# Editing an antibody Fv against POP5

Target, ribonuclease P/MRP protein subunit POP5 from Sordariomyceta: MVRIKERYLLVKILYPNELGNRSDLPDVVVINQPTTDQLNPAGILRAIRAEVANLFGDYGSGLIEGGNLGVKYFSQATSTFILRISRSSYRLVWAALTFMNSVPVKNGKPCVFRVVHQHVR

Starting Fv, numbered sequentially along each chain: VH: QVQLVQSGAEVKKPGASVKVSCKASGYTSTLNLDHWVRQAPGQGLEWMGYILLLVDFTKYAQNFQDRVTMTRDTSISTAYMELSRLRSDDTAVYYCARLDIRLKTRGLDYWGQGTTVTVSS VL: DIVMSQSPSSLSASVGDRVTITCKSSQSLDYTYYNRSSLAWYQQKPGKSPKLLIYWGSTRASGVPDRFSGSGSGTDFTLTISSLQPEDFATYYCQQLNGGSTFGQGTKLEIK

Here is the predicted structure of the unmutated complex.
Amino acid sequence: MVRIKERYLLVKILYPNELGNRSDLPDVVVINQPTTDQLNPAGILRAIRAEVANLFGDYGSGLIEGGNLGVKYFSQATSTFILRISRSSYRLVWAALTFMNSVPVKNGKPCVFRVVHQHVR
Amino acid sequence: QVQLVQSGAEVKKPGASVKVSCKASGYTSTLNLDHWVRQAPGQGLEWMGYILLLVDFTKYAQNFQDRVTMTRDTSISTAYMELSRLRSDDTAVYYCARLDIRLKTRGLDYWGQGTTVTVSS
Amino acid sequence: DIVMSQSPSSLSASVGDRVTITCKSSQSLDYTYYNRSSLAWYQQKPGKSPKLLIYWGSTRASGVPDRFSGSGSGTDFTLTISSLQPEDFATYYCQQLNGGSTFGQGTKLEIK
Repeated sequence: MVRIKERYLLVKILYPNELGNRSDLPDVVVINQPTTDQLNPAGILRAIRAEVANLFGDYGSGLIEGGNLGVKYFSQATSTFILRISRSSYRLVWAALTFMNSVPVKNGKPCVFRVVHQHVR
Repeated sequence: QVQLVQSGAEVKKPGASVKVSCKASGYTSTLNLDHWVRQAPGQGLEWMGYILLLVDFTKYAQNFQDRVTMTRDTSISTAYMELSRLRSDDTAVYYCARLDIRLKTRGLDYWGQGTTVTVSS
Repeated sequence: DIVMSQSPSSLSASVGDRVTITCKSSQSLDYTYYNRSSLAWYQQKPGKSPKLLIYWGSTRASGVPDRFSGSGSGTDFTLTISSLQPEDFATYYCQQLNGGSTFGQGTKLEIK
């Protein structure tokens, strides 16, 4: 039974500003380093909601309220998370991730939130 | 390297409508907010609204809500602003300006040359 | 809509002077998780389109001389020009970009 079309975004937190800081490590290790233990699923959601509200106001905030946006998976060690998003709002969330340029914690490192894969259900 | 080129000057009578175009040349992206800003002679900048080119999402300034329509034609990289029920105090230079989400600047990096609209009785 | 108030409305100064322009918003422009504000500054010369100077409250846009600096947070923001040059005589606008947008009334900077 198909009731609601959803998007699952696989998001990688990348650290391109860290390249060149460790000549003793391969670039792929540096850019893909683990994220801070201060980051968690709730913090990811709050940051995304704040960015959507800043970009799109109350309209955007309404689209991602409650169960319309969730974190299905988070790994600090691999700096990876999966978002479950409604079909109507996933493009707004993708735009928000593009604008996010540091880990959303106090004194968070510069980073990029790259959508690596999209899965439609 | 984006240039925004607007349509030419218009002279209108009160009660008419005007539709100004803004064509992006060079590189284009669907992750853009195209803003419309006007400036009456000798006056400051007045924000009218924006359109997100990726989806048909618009936000209008409150005082234009019932008279303005912003649209797009992505096949020709062009945004439009239409202002209806023109009055003499709508005489102004109308600008399109672009927030390119990929540049990660929270400001209007690119501006069109302006389109002079004169509403005379 | 968030109201933006700029002061002064006009300012006379000489080449080499340090000037400050202030901008106040009716609501905070800060993010909780990022230490920056949805506030931009523009320069406009007569007959020309505005030019972005500062975004995120304090970040200089590409190609903007470092004599221009932005500061402030919450509801209070300042644009500073540390040593005026002849090309800096223009009108300056602040802009909030929280959800929608609003411009300040502008500050005309004139040569003394």

All structures and effects on binding described here were predicted by a model, and none was measured in a laboratory.

## Trial 1: heavy-chain Leu52→Phe

Heavy-chain Leu52→Phe brought a large predicted gain over the starting design. In CDR-H2, leucine had rested against target Phe56, while phenylalanine also reached target Leu92 and Ala95, probably filling this hydrophobic patch more fully. Heavy-chain Lys104 also gained contacts with target Phe99, Met100 and Asn101. This variant became the template, the best design so far and the base for further edits.

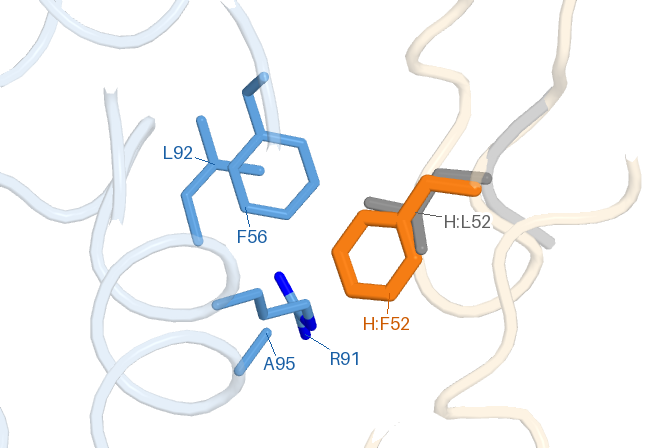
Heavy-chain Leu52→Phe, with the old side chain gray, the new one orange, and target Phe56, Arg91, Leu92 and Ala95 blue. Dashes in these pictures mark polar contacts in a single prediction; the text goes by what most predictions agree on, which may be fewer bonds.

## Trial 2: light-chain Tyr34→Lys

Light-chain Tyr34→Lys made binding more likely, by the model, and was kept. The CDR-L1 tyrosine had hydrogen-bonded to the backbone of target Ser102, whereas lysine bonded to both target Asn101 and Ser102. A flexible donor may have suited this polar loop better.

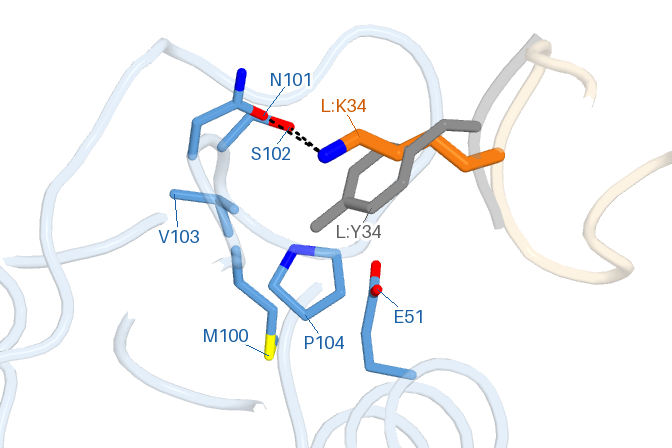
Light-chain Tyr34→Lys beside target Asn101 and Ser102.

## Trial 3: heavy-chain Leu33→Phe, light-chain Tyr33→Leu

Pairing heavy-chain Leu33→Phe with light-chain Tyr33→Leu gave a predicted loss, so the template stood. The CDR-H1 phenylalanine pressed more closely on target Leu55 and Phe56. The light-chain leucine lay against target Pro104 and Val105, but gave up tyrosine's contacts with target Ala47 and Ala50 and its hydrogen bond to Glu51. Either edit could have been responsible.

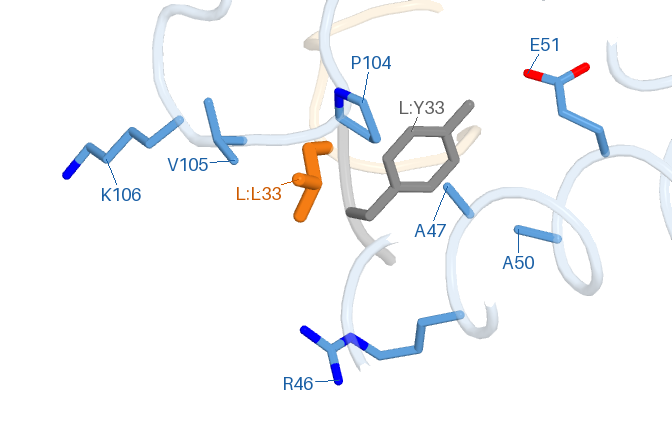
Light-chain Tyr33→Leu among target Ala47, Ala50, Glu51, Pro104 and Val105.

## Trial 4: light-chain Ser38→Asn

With light-chain Ser38→Asn, the design was far less likely to bind, by the model, and serine stayed. Both residues hydrogen-bonded to target Asn54. However, light-chain Tyr33 lost packing against target Glu51 and Pro104, and light-chain Arg36 lost its bond to target Asn101. The larger side chain may have displaced its CDR-L1 neighbors.

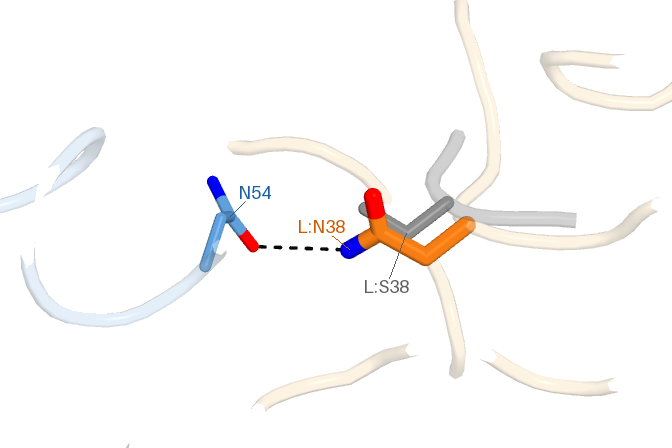
Light-chain Ser38→Asn next to target Asn54.

## Trial 5: heavy-chain Leu31→His and Ile101→Leu

Heavy-chain Leu31→His and Ile101→Leu together produced a predicted loss and were set aside. In CDR-H1, histidine gave up contact with target Ala95 and only grazed target Trp94 and Thr98. In CDR-H3, leucine added target Leu55 to isoleucine's contacts, but heavy-chain Lys104 and Arg106 lost packing against target Phe99 and Asn54, respectively. The cost could not be assigned to one edit.

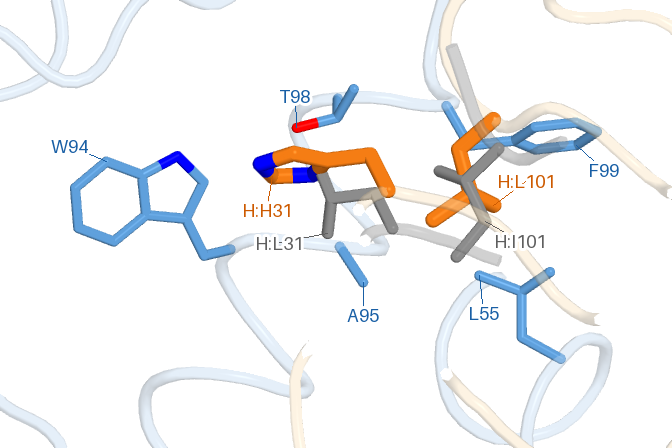
Heavy-chain Leu31→His and Ile101→Leu with target Leu55, Trp94, Ala95, Thr98 and Phe99.

## Trial 6: heavy-chain Val55→Ser and Ile101→Leu

Heavy-chain Val55→Ser and Ile101→Leu yielded a predicted gain, and both entered the template. Serine, like valine, touched target Arg91, while leucine exchanged target Thr98 for Leu55. Heavy-chain Leu33, Phe52 and Leu99 gained contacts with target Phe56, Arg91 and Phe99, respectively. A small polar residue beside the arginine and a reshaped hydrophobic one may together have seated the heavy chain better.

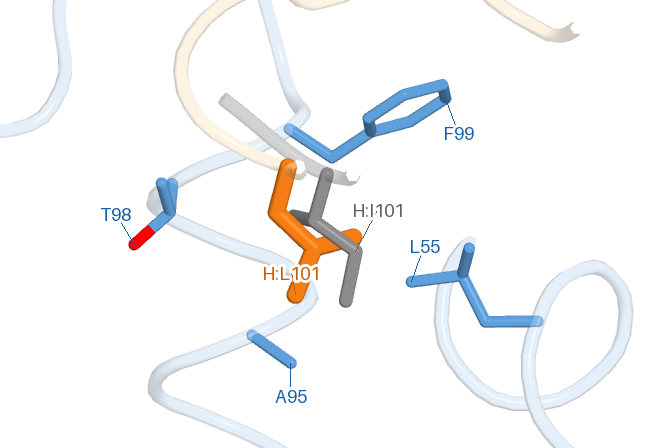
Heavy-chain Ile101→Leu among target Leu55, Ala95, Thr98 and Phe99.

## Trial 7: heavy-chain Leu33→Lys and Leu99→Tyr

Heavy-chain Leu33→Lys with Leu99→Tyr caused a large predicted loss, and neither was kept. The leucines had lain against target Phe56 and Phe99, respectively. The model could not place the variant reliably, so its contacts were unknown. Burying a charge or crowding in a larger ring could each have disrupted this hydrophobic surface.

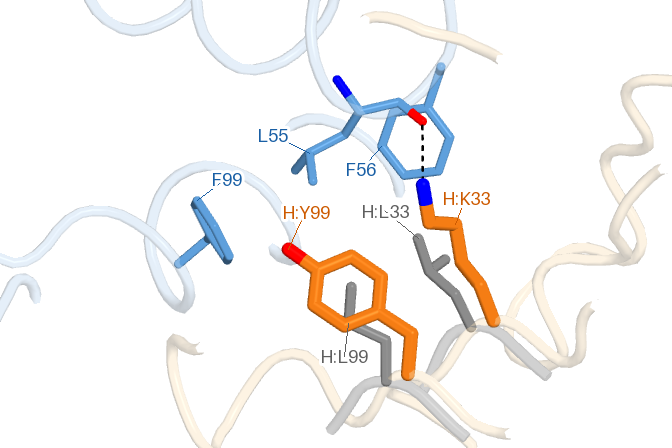
Heavy-chain Leu33→Lys and Leu99→Tyr with target Leu55, Phe56 and Phe99.

## Trial 8: heavy-chain Tyr50→Arg, Leu101→Thr and Arg106→Lys, light-chain Arg36→Pro

Combining heavy-chain Tyr50→Arg, Leu101→Thr and Arg106→Lys with light-chain Arg36→Pro made binding less likely, by the model, leaving the template unchanged. The new arginine bonded to the backbone of target Phe56 instead of Leu55, and lysine preserved the bonds to target Asn54. Threonine lost target Leu55 and Ala95 while gaining Thr98, and proline lost the bond to target Asn101. Both hydrophobic and polar losses may have contributed.

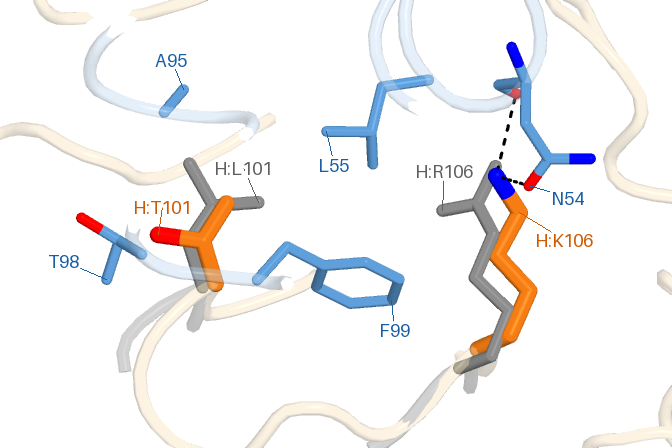
Heavy-chain Arg106→Lys and Leu101→Thr near target Asn54, Leu55, Ala95, Thr98 and Phe99.

## Trial 9: heavy-chain Tyr50→Phe, Phe52→Met and Ser55→Leu, light-chain Gly99→Leu

Heavy-chain Tyr50→Phe, Phe52→Met and Ser55→Leu, with light-chain Gly99→Leu, led to a large predicted loss and were dropped. No dependable arrangement of the complex emerged. In the template, the tyrosine had bonded to the backbone of target Leu55, and the CDR-L3 glycine had bonded backbone to backbone with target Asn54. Removing the hydroxyl or crowding that close approach might have hurt, but no edit was isolated.

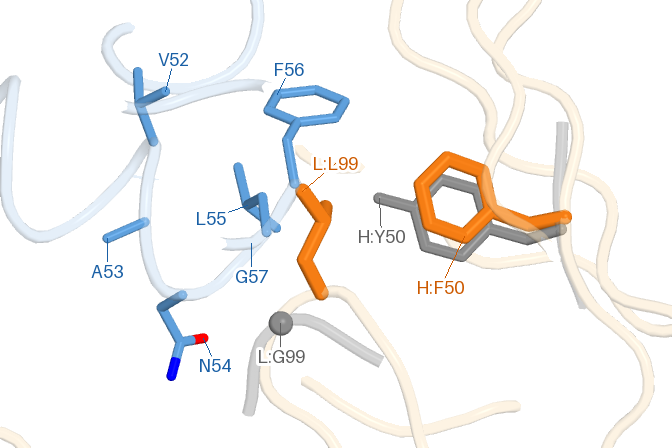
Light-chain Gly99→Leu and heavy-chain Tyr50→Phe, overlaid on the template's pose, near target Asn54, Leu55 and Phe56.

## Trial 10: heavy-chain Leu31→His

Alone, heavy-chain Leu31→His left predicted binding about the same and was not adopted. Leucine had only skimmed target Trp94 and Thr98, whereas histidine leaned on the former and hydrogen-bonded to the latter. The cost of removing water from a polar ring may have offset the new bond.

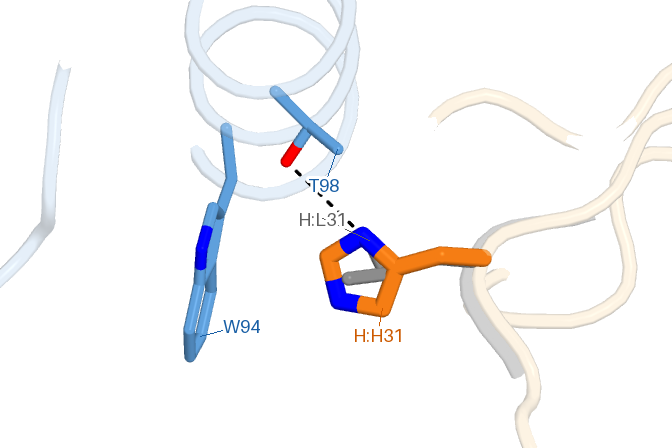
Heavy-chain Leu31→His beside target Trp94 and Thr98.

## Trial 11: light-chain Tyr33→Leu

Light-chain Tyr33→Leu made little predicted difference, and tyrosine stayed. Leucine retained target Ala47 but lost Ala50, Glu51 and Pro104, so the contacts did not explain the tolerance. The result pointed toward heavy-chain Leu33→Phe, or the pairing, as the problem in trial 3, although the template had since changed.

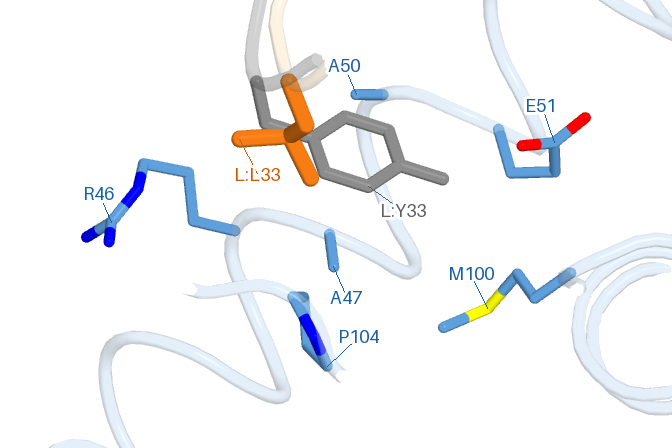
Light-chain Tyr33→Leu with target Ala47, Ala50, Glu51 and Pro104.

## Trial 12: heavy-chain Leu31→His and Arg106→Gly, light-chain Thr32→Asp and Asn98→Thr

Heavy-chain Leu31→His and Arg106→Gly, with light-chain Thr32→Asp and Asn98→Thr, made the design more likely to bind, by the model. All four joined the template. Where light-chain Thr32 had only brushed target Ala50, aspartate formed a salt bridge and a backbone hydrogen bond with target Arg46, which light-chain Tyr33 now also touched. Histidine again engaged target Trp94 and Thr98, and light-chain position 98 remained peripheral.

Glycine gave up arginine's bonds to target Asn54, so these were dispensable in this combination. The new charge pair was a plausible source of the gain, but was never tested alone.

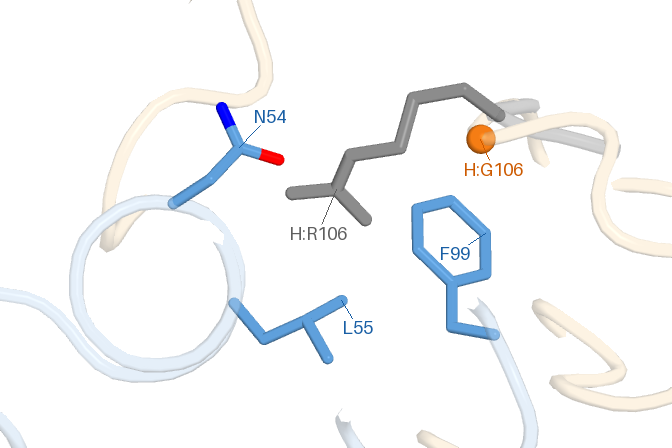
Heavy-chain Arg106→Gly near target Asn54, Leu55 and Phe99.

## Trial 13: heavy-chain Phe52→Val and Leu54→Ile

Heavy-chain Phe52→Val and Leu54→Ile resulted in a predicted loss and were discarded. Valine kept target Phe56 but lost Arg91, Leu92 and Ala95, while isoleucine touched target Arg91 as leucine had. Valine was perhaps too short to span the patch, though isoleucine could also have contributed.

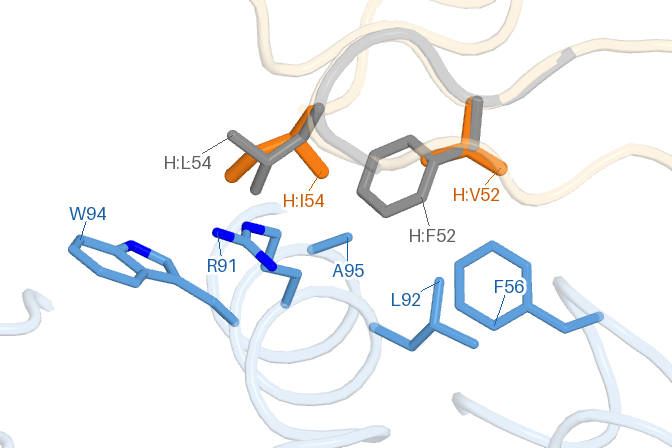
Heavy-chain Phe52→Val and Leu54→Ile with target Phe56, Arg91, Leu92 and Ala95.

## Trial 14: heavy-chain Ser55→Gln

After heavy-chain Ser55→Gln, binding was about as likely as before, by the model, and serine remained. Glutamine kept contact with target Arg91 and added a bond to the backbone of target Ser88. Immobilizing a longer side chain may have cancelled that benefit.

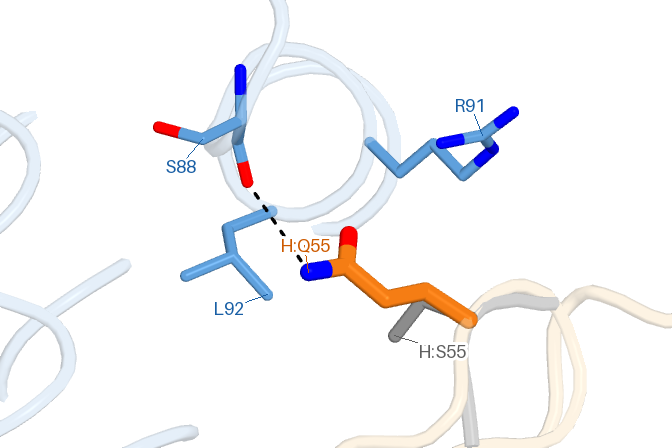
Heavy-chain Ser55→Gln beside target Ser88, Arg91 and Leu92.

## Trial 15: heavy-chain Phe52→Leu

The reversion heavy-chain Phe52→Leu gave no clear predicted gain or loss, so phenylalanine stayed. Leucine held target Phe56 and Ala95 but lost Arg91 and Leu92. Meanwhile, heavy-chain Leu54 reached target Trp94, and heavy-chain Phe57 reached target Leu92. These neighbors may have compensated, suggesting that the ring's advantage in trial 1 depended on its surroundings.

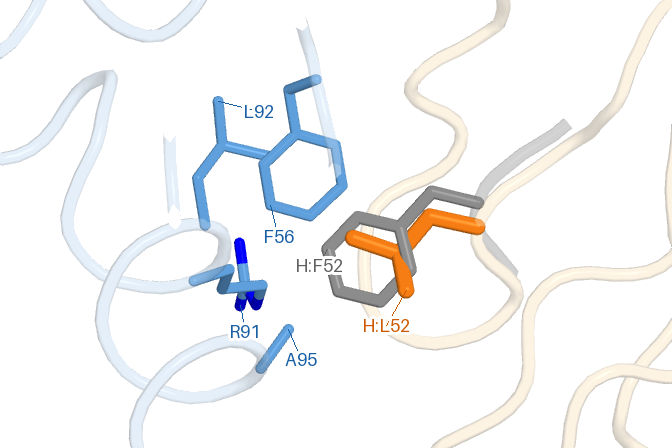
Heavy-chain Phe52→Leu among target Phe56, Arg91, Leu92 and Ala95.

## Trial 16: heavy-chain Lys104→Arg

Heavy-chain Lys104→Arg was neutral in the prediction and was not carried forward. Both CDR-H3 residues bonded to the backbone of target Thr98 and Met100 and lay against target Phe99 and Asn101. Arginine also reached target Val112, but either long cationic donor seemed sufficient.

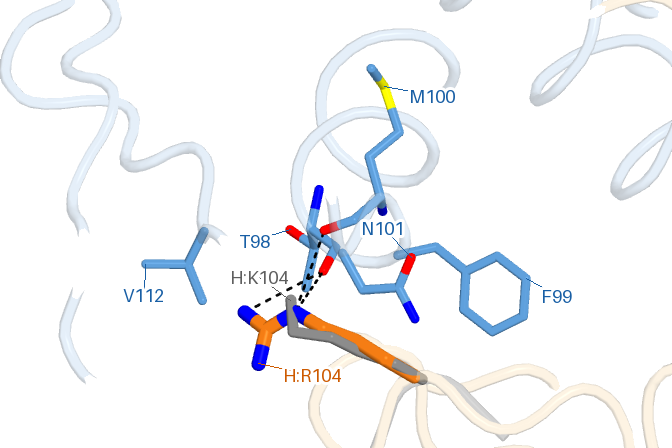
Heavy-chain Lys104→Arg with target Thr98, Phe99, Met100, Asn101 and Val112.

## Trial 17: heavy-chain His31→Gln and Phe52→Leu

Heavy-chain His31→Gln with Phe52→Leu left the modelled likelihood of binding roughly unchanged, and the template stood. Glutamine preserved the bond to target Thr98 but lost Trp94. Leucine again gave up target Arg91 and Leu92, while heavy-chain Leu54 and Phe57 picked up target Trp94 and Leu92, possibly compensating.

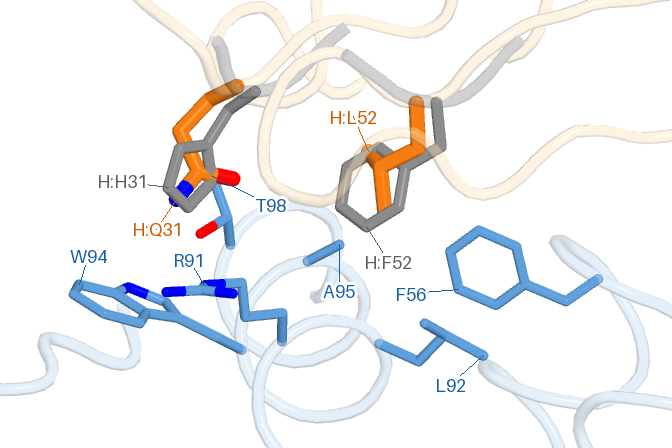
Heavy-chain His31→Gln and Phe52→Leu near target Phe56, Leu92, Trp94, Ala95 and Thr98.

## The resulting design

The best design came from trial 12 and was far more likely to bind than the start, by the model. It carried heavy-chain Leu31→His, Leu52→Phe, Val55→Ser, Ile101→Leu and Arg106→Gly, and light-chain Thr32→Asp, Tyr34→Lys and Asn98→Thr.

Final sequence: VH: QVQLVQSGAEVKKPGASVKVSCKASGYTSTHNLDHWVRQAPGQGLEWMGYIFLLSDFTKYAQNFQDRVTMTRDTSISTAYMELSRLRSDDTAVYYCARLDLRLKTGGLDYWGQGTTVTVSS VL: DIVMSQSPSSLSASVGDRVTITCKSSQSLDYDYKNRSSLAWYQQKPGKSPKLLIYWGSTRASGVPDRFSGSGSGTDFTLTISSLQPEDFATYYCQQLTGGSTFGQGTKLEIK

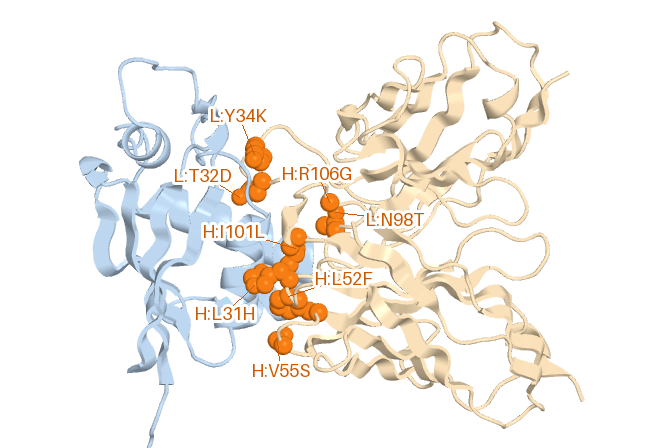
The final complex, with the target pale blue, the binder pale orange and side chains that differ from the start as orange spheres.

## What POP5 wants from a binder

The predictions favored hydrophobic heavy-chain residues over target Leu55, Phe56, Leu92, Ala95 and Phe99. The heavy chain supplied Leu33, Phe57, Leu101 and Phe52, with leucine an adequate substitute at 52 in the later template. Around this core, heavy-chain position 55 accepted serine or glutamine, 104 accepted lysine or arginine, and 31 was fairly tolerant.

In the light chain, they favored polar partners: Lys34 for target Asn101 and Ser102, small Ser38 and probably Gly99 beside target Asn54, and possibly Asp32 opposite target Arg46.

They argued against asparagine at light-chain 38. Evidence from combined edits also cautioned against charge or bulk at heavy-chain 33, tyrosine at heavy-chain 99, short branched residues at heavy-chain 52 and 101, and replacing heavy-chain Tyr50 or light-chain Arg36. An added hydrogen bond or contact was often not enough for a predicted gain.